The target is bacterial dihydrofolate reductase.

Target sequence: MTVHAIVAMTRDGVIGKRNALPWKLKGDLPRFKRLTMGQTVIMGLRTFESIGRPLPGRNTIVLDDQGREIEGLAVARSIAEAMELARSYGTDIFVIGGASVYAQMLPLVEVLHVSHVKKDYDGDVYFPEYNRSAWREVAREEYPEFEAVTYERVKIKRQAL

Starting binder sequence: MKKNMTKAERAKLMEMFKKMVRSYENGEGNQLLAYYLYEVADDNGLDFDELEEEAEEILEEEQ

This is the structural model for those sequences.
């Protein structure tokens, strides 16, 4: 079980403005489907409410510390609860936002999928600060409007224990 | 396997496409909704770009 995060951001780390993104990344749409299909997705309540429906073919976990019920969906009150439930599904985990969920779960993320948006957009929602030296590029795909880069967390060698 | 979409399902899908288009026109774009709509269109053998264009045309006529 690997924990991933998938996000699109500007050079300055903008992931949104109010409740929205000012860009259309059409090449990213099939990429998102390919990466997440058959897997578990974890998102905040506001992110879920932006579409009002689960993504087909995924196990959906909504993070909500108030534990509000959503018919037919798993709602976890904490990251620990979400992770326990995700382990029971037996798939990889993809954190898909919003900003608060990224910030809380980034310490658990092993693989980071970033769509680096080429145009600068103003925004007020940011991806959490992360130490780029802790992440190694392992794949890159070029698109007209963005670069899709996969990063793996640099791991301390553990075999000596 | 794709399945033919009913007239009611097609109309509901188009309303969601209009919501997506309005969100980008207002500077309130919703990429997660775009992900969802791309996948629904793809699963039904429909062209996302054509549906988006149709929604844009409908919204222009409604204004």
């Amino acid at each position: 079980m690997t924990v991933h995060a998938i996000v699109a951001m500007t050079r300055d780390g903008v992931i949104g403005k109010r409740n929205a993104l000012p860009w259309k990344l059409k090449g990213d749409l099939p990429r998102f489907k390919r990466l997440t299909m058959g897997q578990t997705v974890i998102m905040g309540l506001r992110t879920f409410e932006s579409i009002g429906r689960p993504l087909p073919g995924r196990n959906t976990i909504v993070l909500d510390d108030q534990g509000r019920e959503i018919e037919g969906l798993a709602v976890a009150r904490s990251i620990a609860e979400a992770m326990e439930l995700a382990r029971s599904y037996g798939t990889d985990i993809f954190v898909i936002g919003g900003a608060s969920v990224y910030a809380q779960m980034l310490p658990l993320v092993e693989v980071l999928h970033v769509s680096h948006v080429k145009k600068d957009y103003d925004g007020d929602v940011y991806f959490p600060e992360y130490n780029r030296s802790a992440w190694r590029e392992v794949a890159r795909e070029e698109y007209p409007e963005f670069e899709a880069v996969t990063y793996e967390r640099v791991k301390i060698k553990r075999q000596a224990l | 396997m794709k399945k033919n979409m009913t007239k009611a399902e097609r109309a509901k899908l188009m309303e969601m496409f209009k919501k997506m288009v309005r969100s980008y026109e207002n500077g309130e774009g919703n990429q997660l909704l775009a992900y969802y709509l791309y996948e629904v269109a793809d699963d039904n053998g429909l062209d996302f770009d054509e549906l988006e264009e149709e929604a844009e045309e409908i919204l222009e006529e409604e204004q």

Every structure and effect on binding described here comes from a computer prediction, so treat each as a plausible guess rather than a measurement.

## Mutant 1: Y24T+Y36D

In the starting binder, Y24 on helix 1 lies against the target's W23 and K24 and hydrogen-bonds to the W23 backbone. Binder Y36, on helix 2, rests on the target's R53, L55 and P56.

Y24T+Y36D comes out behind the starting design in the prediction, with no reliable placement on the target. Small polar side chains probably cannot cover the surface the rings covered, though either mutation could be responsible.

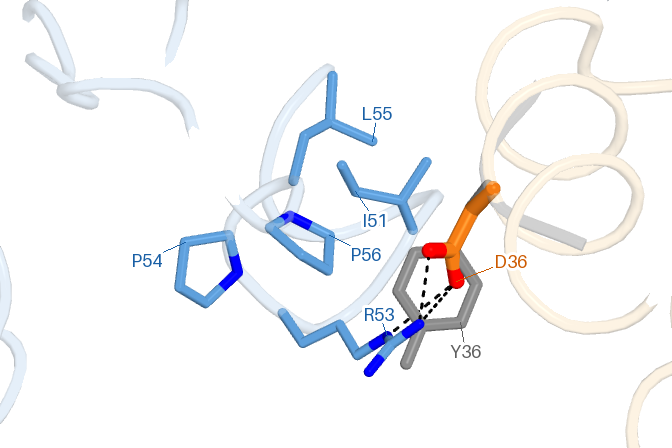
Y36D beside target I51, R53, L55 and P56, with the old side chain in gray, the new one in orange and target residues in blue. These views use one predicted model apiece and draw its polar contacts as dashes; some don't hold up in repeat predictions, and the text doesn't count them.

## Mutant 2: Q31N+Y36A+D49L+E56L

Binder Y36 changes again, along with Q31, which touches target L21, and D49, which forms a salt bridge from helix 3 to target K26. Binder E56 has no consistent partner.

The prediction puts this mutant behind the start and leaves its position uncertain. Losing the ring or the salt bridge could explain that, but their effects cannot be separated.

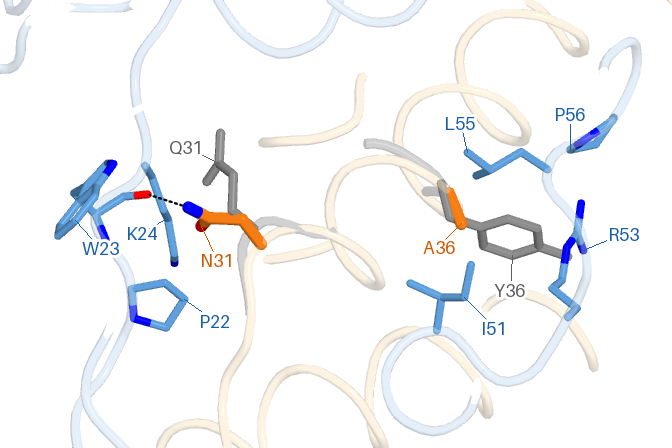
Q31N+Y36A, with target W23, K24, R53, L55 and P56 among the residues shown.

## Mutant 3: Y38M+E39N

Both mutations fall on helix 2. Binder Y38 covers target L29 and P30, while binder E39 leans on target K33 and pairs its charge with target R58.

This mutant comes out far behind the start, and no dependable complex is predicted. Giving up an aromatic surface and a neighboring salt bridge together may loosen this end of the helix from the target.

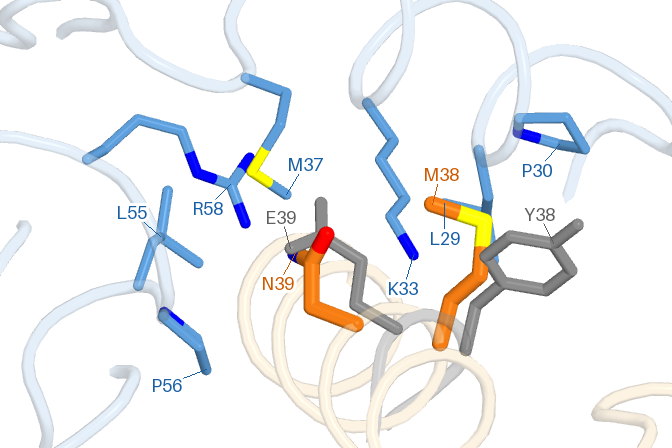
Y38M+E39N near target L29, P30, K33 and R58.

## Mutant 4: Q31S+D42K

Q31S shortens a helix 2 side chain that touches target L21. D42K reverses the charge of a binder residue salt-bridged to target K33.

The pair falls behind the starting design in the prediction. Its placement is too uncertain to show new contacts, but repulsion between the new lysine and target K33 is a reasonable suspect.

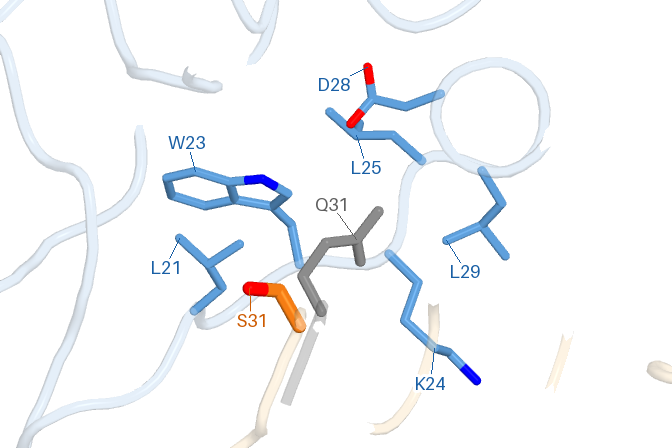
Q31S among target L21, W23, L25 and D28.

## Mutant 5: E28I+E39Q+D43R+F48W

Binder E28, in a loop, only grazes target R18 and A20. The binder's E39 and D43 form salt bridges with target R58 and K33 respectively, and its F48, on helix 3, touches target L29.

The result is far behind the start, again without a trustworthy binding position. Removing acids opposite a positively charged patch is a likely cost, and the bulkier tryptophan may add to it.

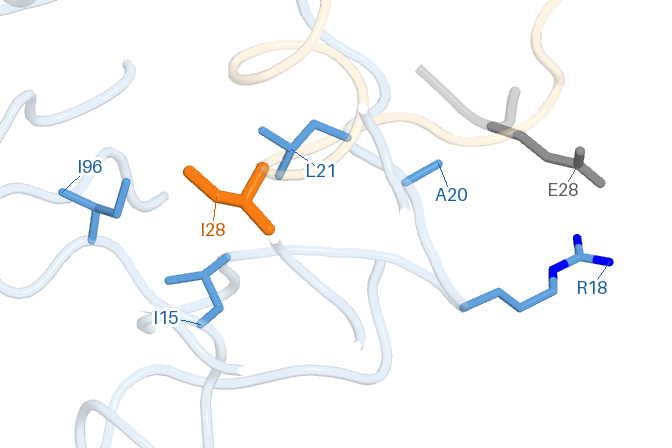
E28I laid onto the earlier design's pose, near target R18, A20 and L21.

## Mutant 6: M16E+K19T+G29F+L33V

On helix 1, binder M16 and K19 brush target I51 and S50 respectively. Binder G29, in the loop, shares a backbone hydrogen bond with target L21, and binder L33 sits against target I51.

This mutant comes out about level with the start, which remains the best design so far. The new E16 pairs with target R53, F29 lies on target W23 and K24, and V33 still meets target I51. Such gains may be offset by losses, including the loop's backbone hydrogen bond.

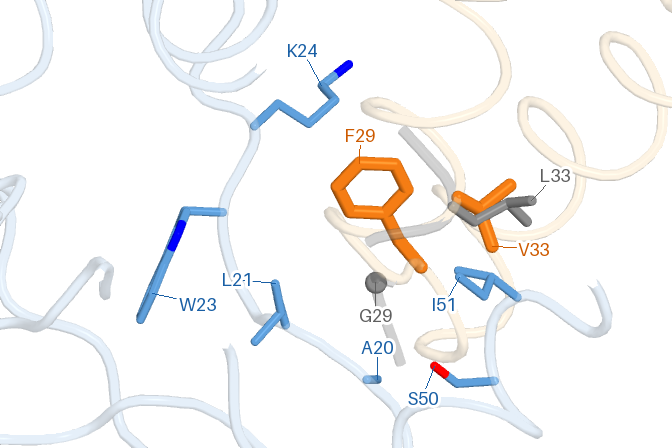
G29F+L33V with target L21, W23, K24 and I51.

## Mutant 7: K12E+L32H

Binder K12, on helix 1, makes no lasting contact. Binder L32, early in helix 2, nestles against target T47 and I51.

K12E+L32H comes out ahead in the prediction and becomes the best design so far. H32 keeps the leucine's contacts and adds a hydrogen bond to the backbone of target I96, while E12 forms a salt bridge with target R53. Either could supply the gain: histidine offers a polar group that leucine lacks, and an acid suits a nearby arginine better than a lysine does.

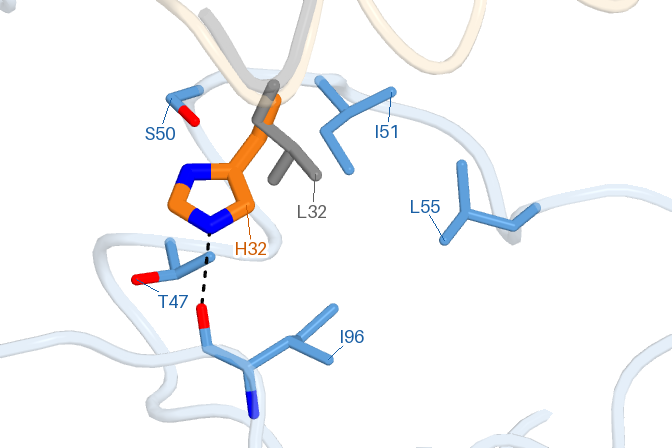
L32H beside target T47, S50, I51 and I96.

## Mutant 8: E56G

With K12E+L32H now in place, binder E56 on helix 3 makes only glancing contact with target K24.

E56G leaves the prediction essentially unchanged and is not kept. Glycine has no regular contact with the target, and the glutamate apparently contributed little.

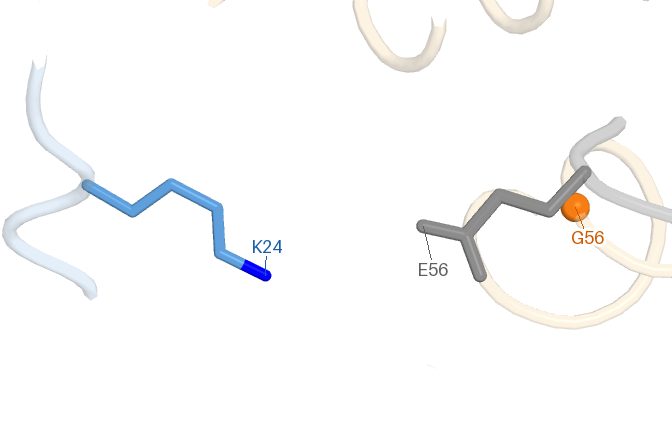
E56G near target K24.

## Mutant 9: E39T

This time binder E39 changes alone, giving up the long acidic side chain that lies along target K33 and forms a salt bridge with target R58.

The prediction places E39T ahead, so it joins K12E+L32H in the best design so far. T39 hydrogen-bonds to target R58 and touches target P56, while binder Y38 gains contact with target K33. Compact, branched threonine may fit here because it offers both a hydroxyl and a methyl group. A charge is evidently not required, so the setbacks involving E39N and E39Q may reflect side-chain shape or their accompanying mutations.

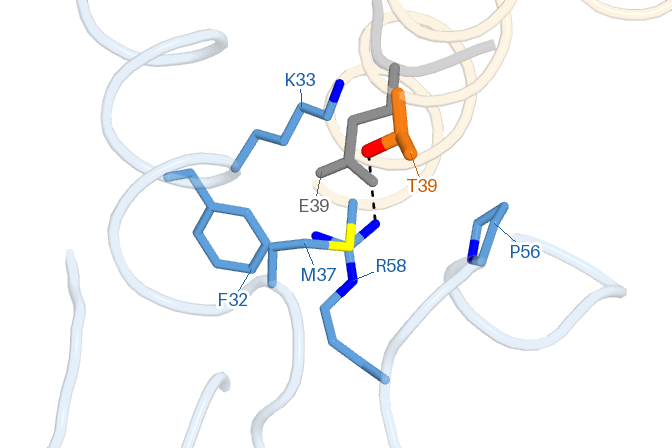
E39T among target K33, M37, P56 and R58.

## Mutant 10: L59V

Binder L59 sits late in helix 3 and has no stable contact with the target.

The mutant ties with the best design so far and is set aside. Valine finds no partner either, as expected for a position away from the interface.

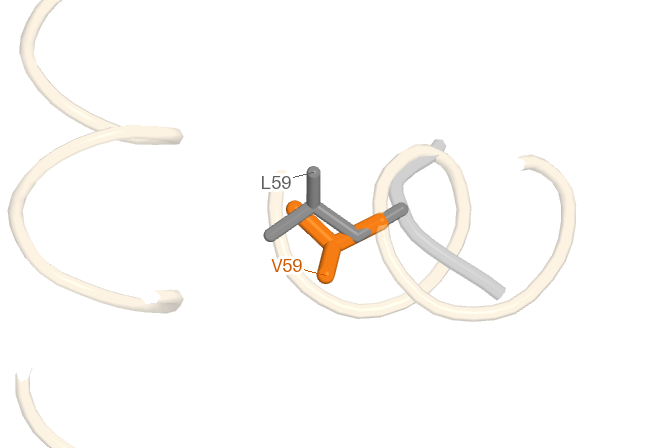
L59V, with no target residue close enough to be drawn.

## Mutant 11: Y36Q+D42Q

Binder Y36 now spreads across target I51, R53, L55 and P56, and binder D42 pairs with target K33.

With glutamine at both positions, the design drops far behind in the prediction. Q36 touches target L55 and hydrogen-bonds to the backbone of target R53 and P54, Q42 hydrogen-bonds to target K33, and binder H32 loses contact with target I51. The new hydrogen bonds seem a poor exchange for broad aromatic packing and a charge pair.

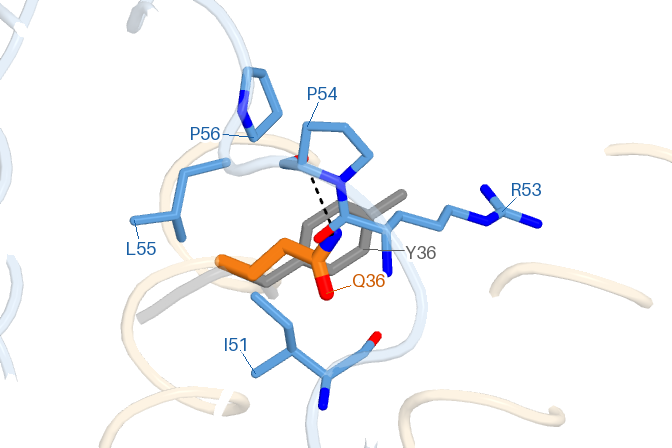
Y36Q beside target I51, R53, P54, L55 and P56.

## Mutant 12: M16I+E28M+L46M+E53A

Binder M16 now rests on target R53, and binder E28 skims target K17, R18 and A20. The binder's L46, in a loop, and E53, on helix 3, have no regular partners.

The prediction shows no real change, and the mutations are dropped. I16 preserves the contact with target R53 and M28 settles on target A20, while binder E56 loses a salt bridge to target K24. These peripheral changes may be minor or may cancel.

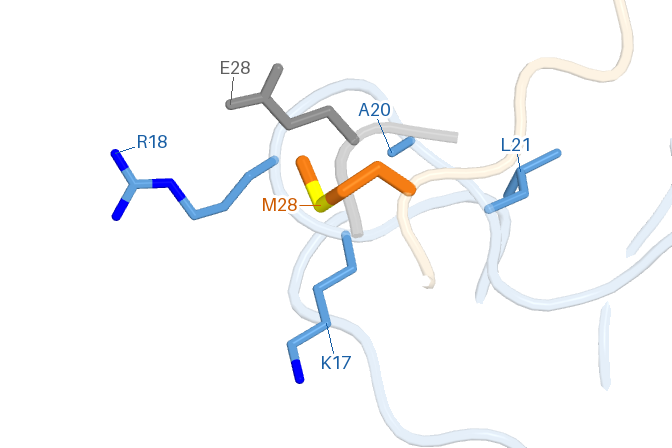
E28M near target K17, R18, A20 and L21.

## Mutant 13: K19E+Y24L+D43P+D49K

Binder Y24 lies on target K24, and binder D43 pairs with target K33. More lightly, binder K19 touches target S50 and I51, and binder D49 touches target K26.

This combination comes out far behind the best design so far. L24 still meets target K24, but P43 hardly reaches target K33, and binder E19 and K49 hold no contacts. Proline removes a salt bridge and may distort the end of helix 2, while the new lysine may be repelled by target K26. No single mutation can be blamed.

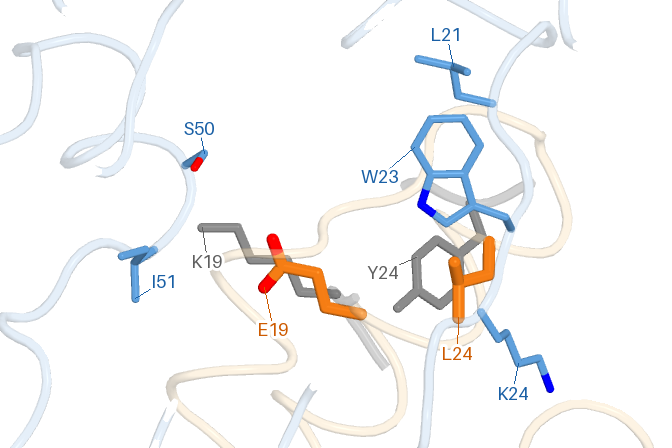
K19E+Y24L with target W23, K24, S50 and I51.

## Mutant 14: E57R

E57R reverses a charge on binder helix 3, where the glutamate has no consistent target partner.

The mutant is neither ahead nor behind and is not carried forward. Arginine also stays clear of the target, suggesting that charge matters little at this position.

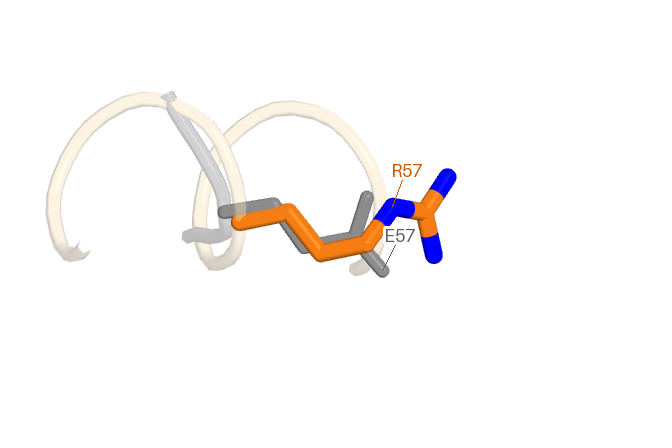
E57R, with no target residue near enough to show.

## Mutant 15: M16L+S23L+H32M+T39E

Binder H32 fits against target T47, I51 and I96 and hydrogen-bonds to the I96 backbone, while binder T39 engages target P56 and R58. On helix 1, M16 touches target R53 and S23 has no partner.

In the prediction, this mutant lands far behind. M32 keeps the histidine's neighbors but loses its hydrogen bond, E39 returns to target K33 and R58, and L16 only grazes target R53. Undoing E39T probably explains part of the drop, and losing polarity at binder position 32 may contribute.

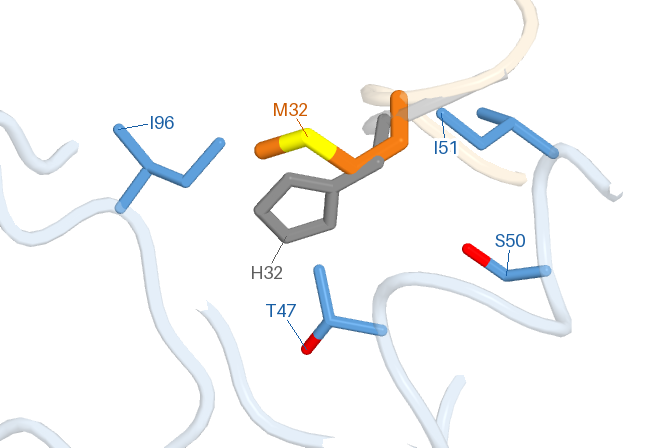
H32M beside target T47, S50, I51 and I96.

## Mutant 16: H32N

Binder H32 now changes alone, exchanging the ring that contacts target T47, I51 and I96 for a smaller amide.

H32N comes out about even, so histidine stays. N32 touches target I51 and hydrogen-bonds to target S50, while binder N30 and Q31 lose hydrogen bonds to target S50 and D28 respectively. The site seems to accept different polar side chains if they find a hydrogen-bond partner.

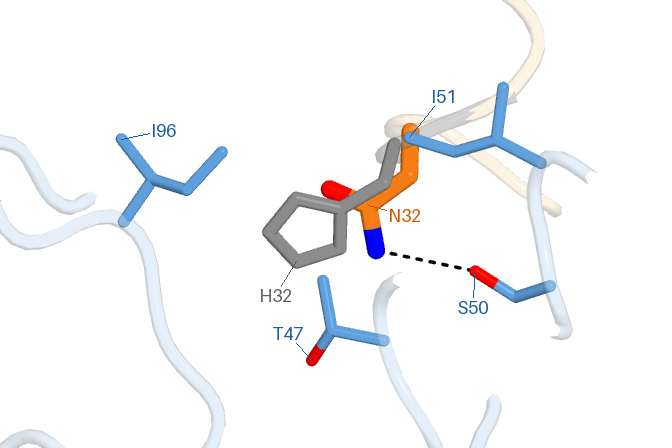
H32N among target T47, S50, I51 and I96.

## Mutant 17: Y38V

Binder Y38 stretches from helix 2 across target L29, P30 and K33.

Valine puts the design behind in the prediction. It reaches only target L29, and the salt bridge between binder D43 and target K33 also disappears. The position likely needs the ring's breadth, which fits the earlier result for Y38M+E39N.

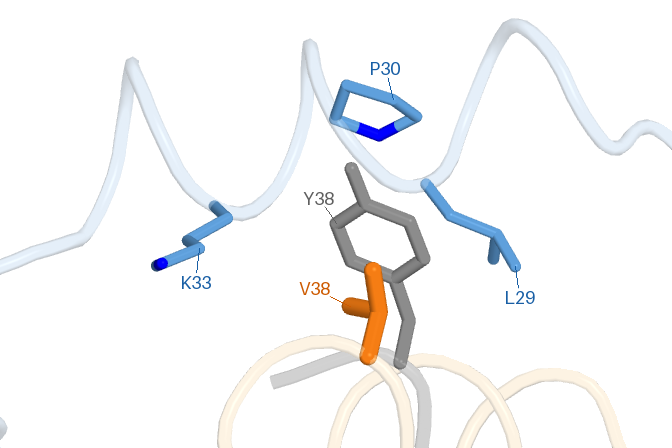
Y38V beside target L29, P30 and K33.

## Mutant 18: M16V+S23Q+E25Q+E28R

On binder helix 1, M16 rests on target R53, while S23 and E25 have no stable contacts. Binder E28 brushes target K17, R18 and A20 from the loop.

This mutant comes out ahead, and all its mutations are kept. The new side chains do little directly: V16 grazes target R53, R28 grazes target A20, and neither glutamine finds a partner. Elsewhere, binder Y24 regains its packing and hydrogen bond with target W23, binder Q31 shifts its hydrogen bond from target D28 to the backbone of target L25, and binder E12 loses its salt bridge. The binder may be seated better, but the contacts do not clearly explain the gain.

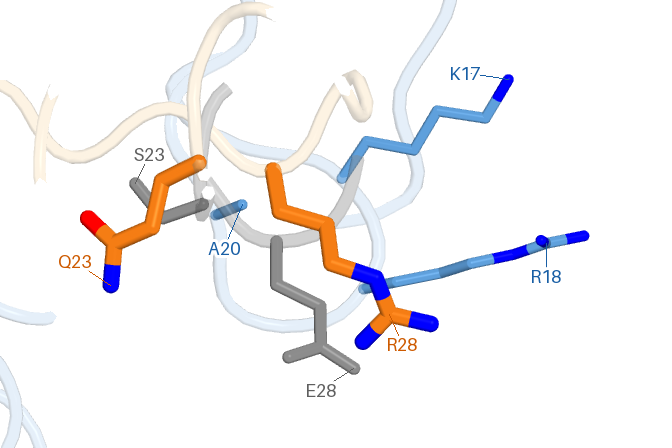
S23Q+E28R with target K17, R18 and A20.

## What this target wants from a binder

The best design overall carries K12E+M16V+S23Q+E25Q+E28R+L32H+E39T. It comes out far ahead of the start in the prediction, and its interface is modelled with confidence.

Final binder sequence: MKKNMTKAERAELMEVFKKMVRQYQNGRGNQHLAYYLYTVADDNGLDFDELEEEAEEILEEEQ

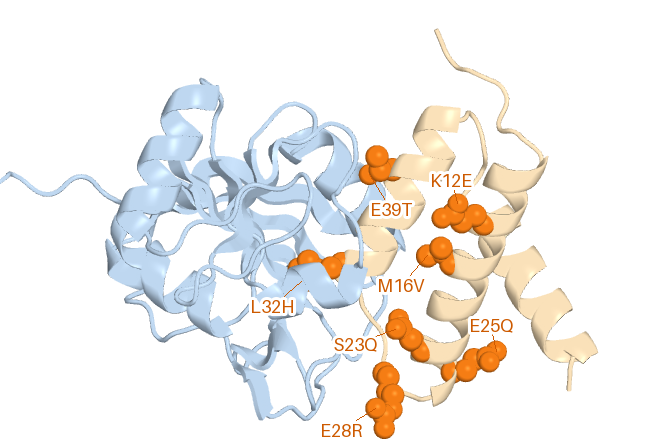
The final complex, with the target in pale blue, the binder in pale orange and side chains that differ from the start as orange spheres.

The predictions favor an interface carried by binder helix 2 and its aromatic side chains: Y36 over target I51, R53 and P56, and Y38 over target L29, P30 and K33. Every mutant replacing either falls behind, although only Y38 is changed alone. Binder Y35, against target D28, L29 and F32, and binder N30, against target S50, also sit in the interface but are untested.

At binder position 39, the predictions favor threonine, which meets both P56 and R58 of the target. At binder position 32, they lean toward a side chain that both packs and hydrogen-bonds, with histidine and asparagine about equal. The best design also holds the target's L21 to L25 loop through binder Y24, G29 and Q31, all of which hydrogen-bond to its backbone.

Around this core, the predictions favor acids facing the target's lysines: binder D42 and D43 opposite target K33, binder D49 opposite target K26, and the untested binder E52 opposite target K24 and K26. They argue against shrinking the tyrosines and, on evidence from combined mutations only, against removing or reversing those charges or putting proline in helix 2. Single changes at binder positions 56, 57 and 59 make little difference to predicted binding.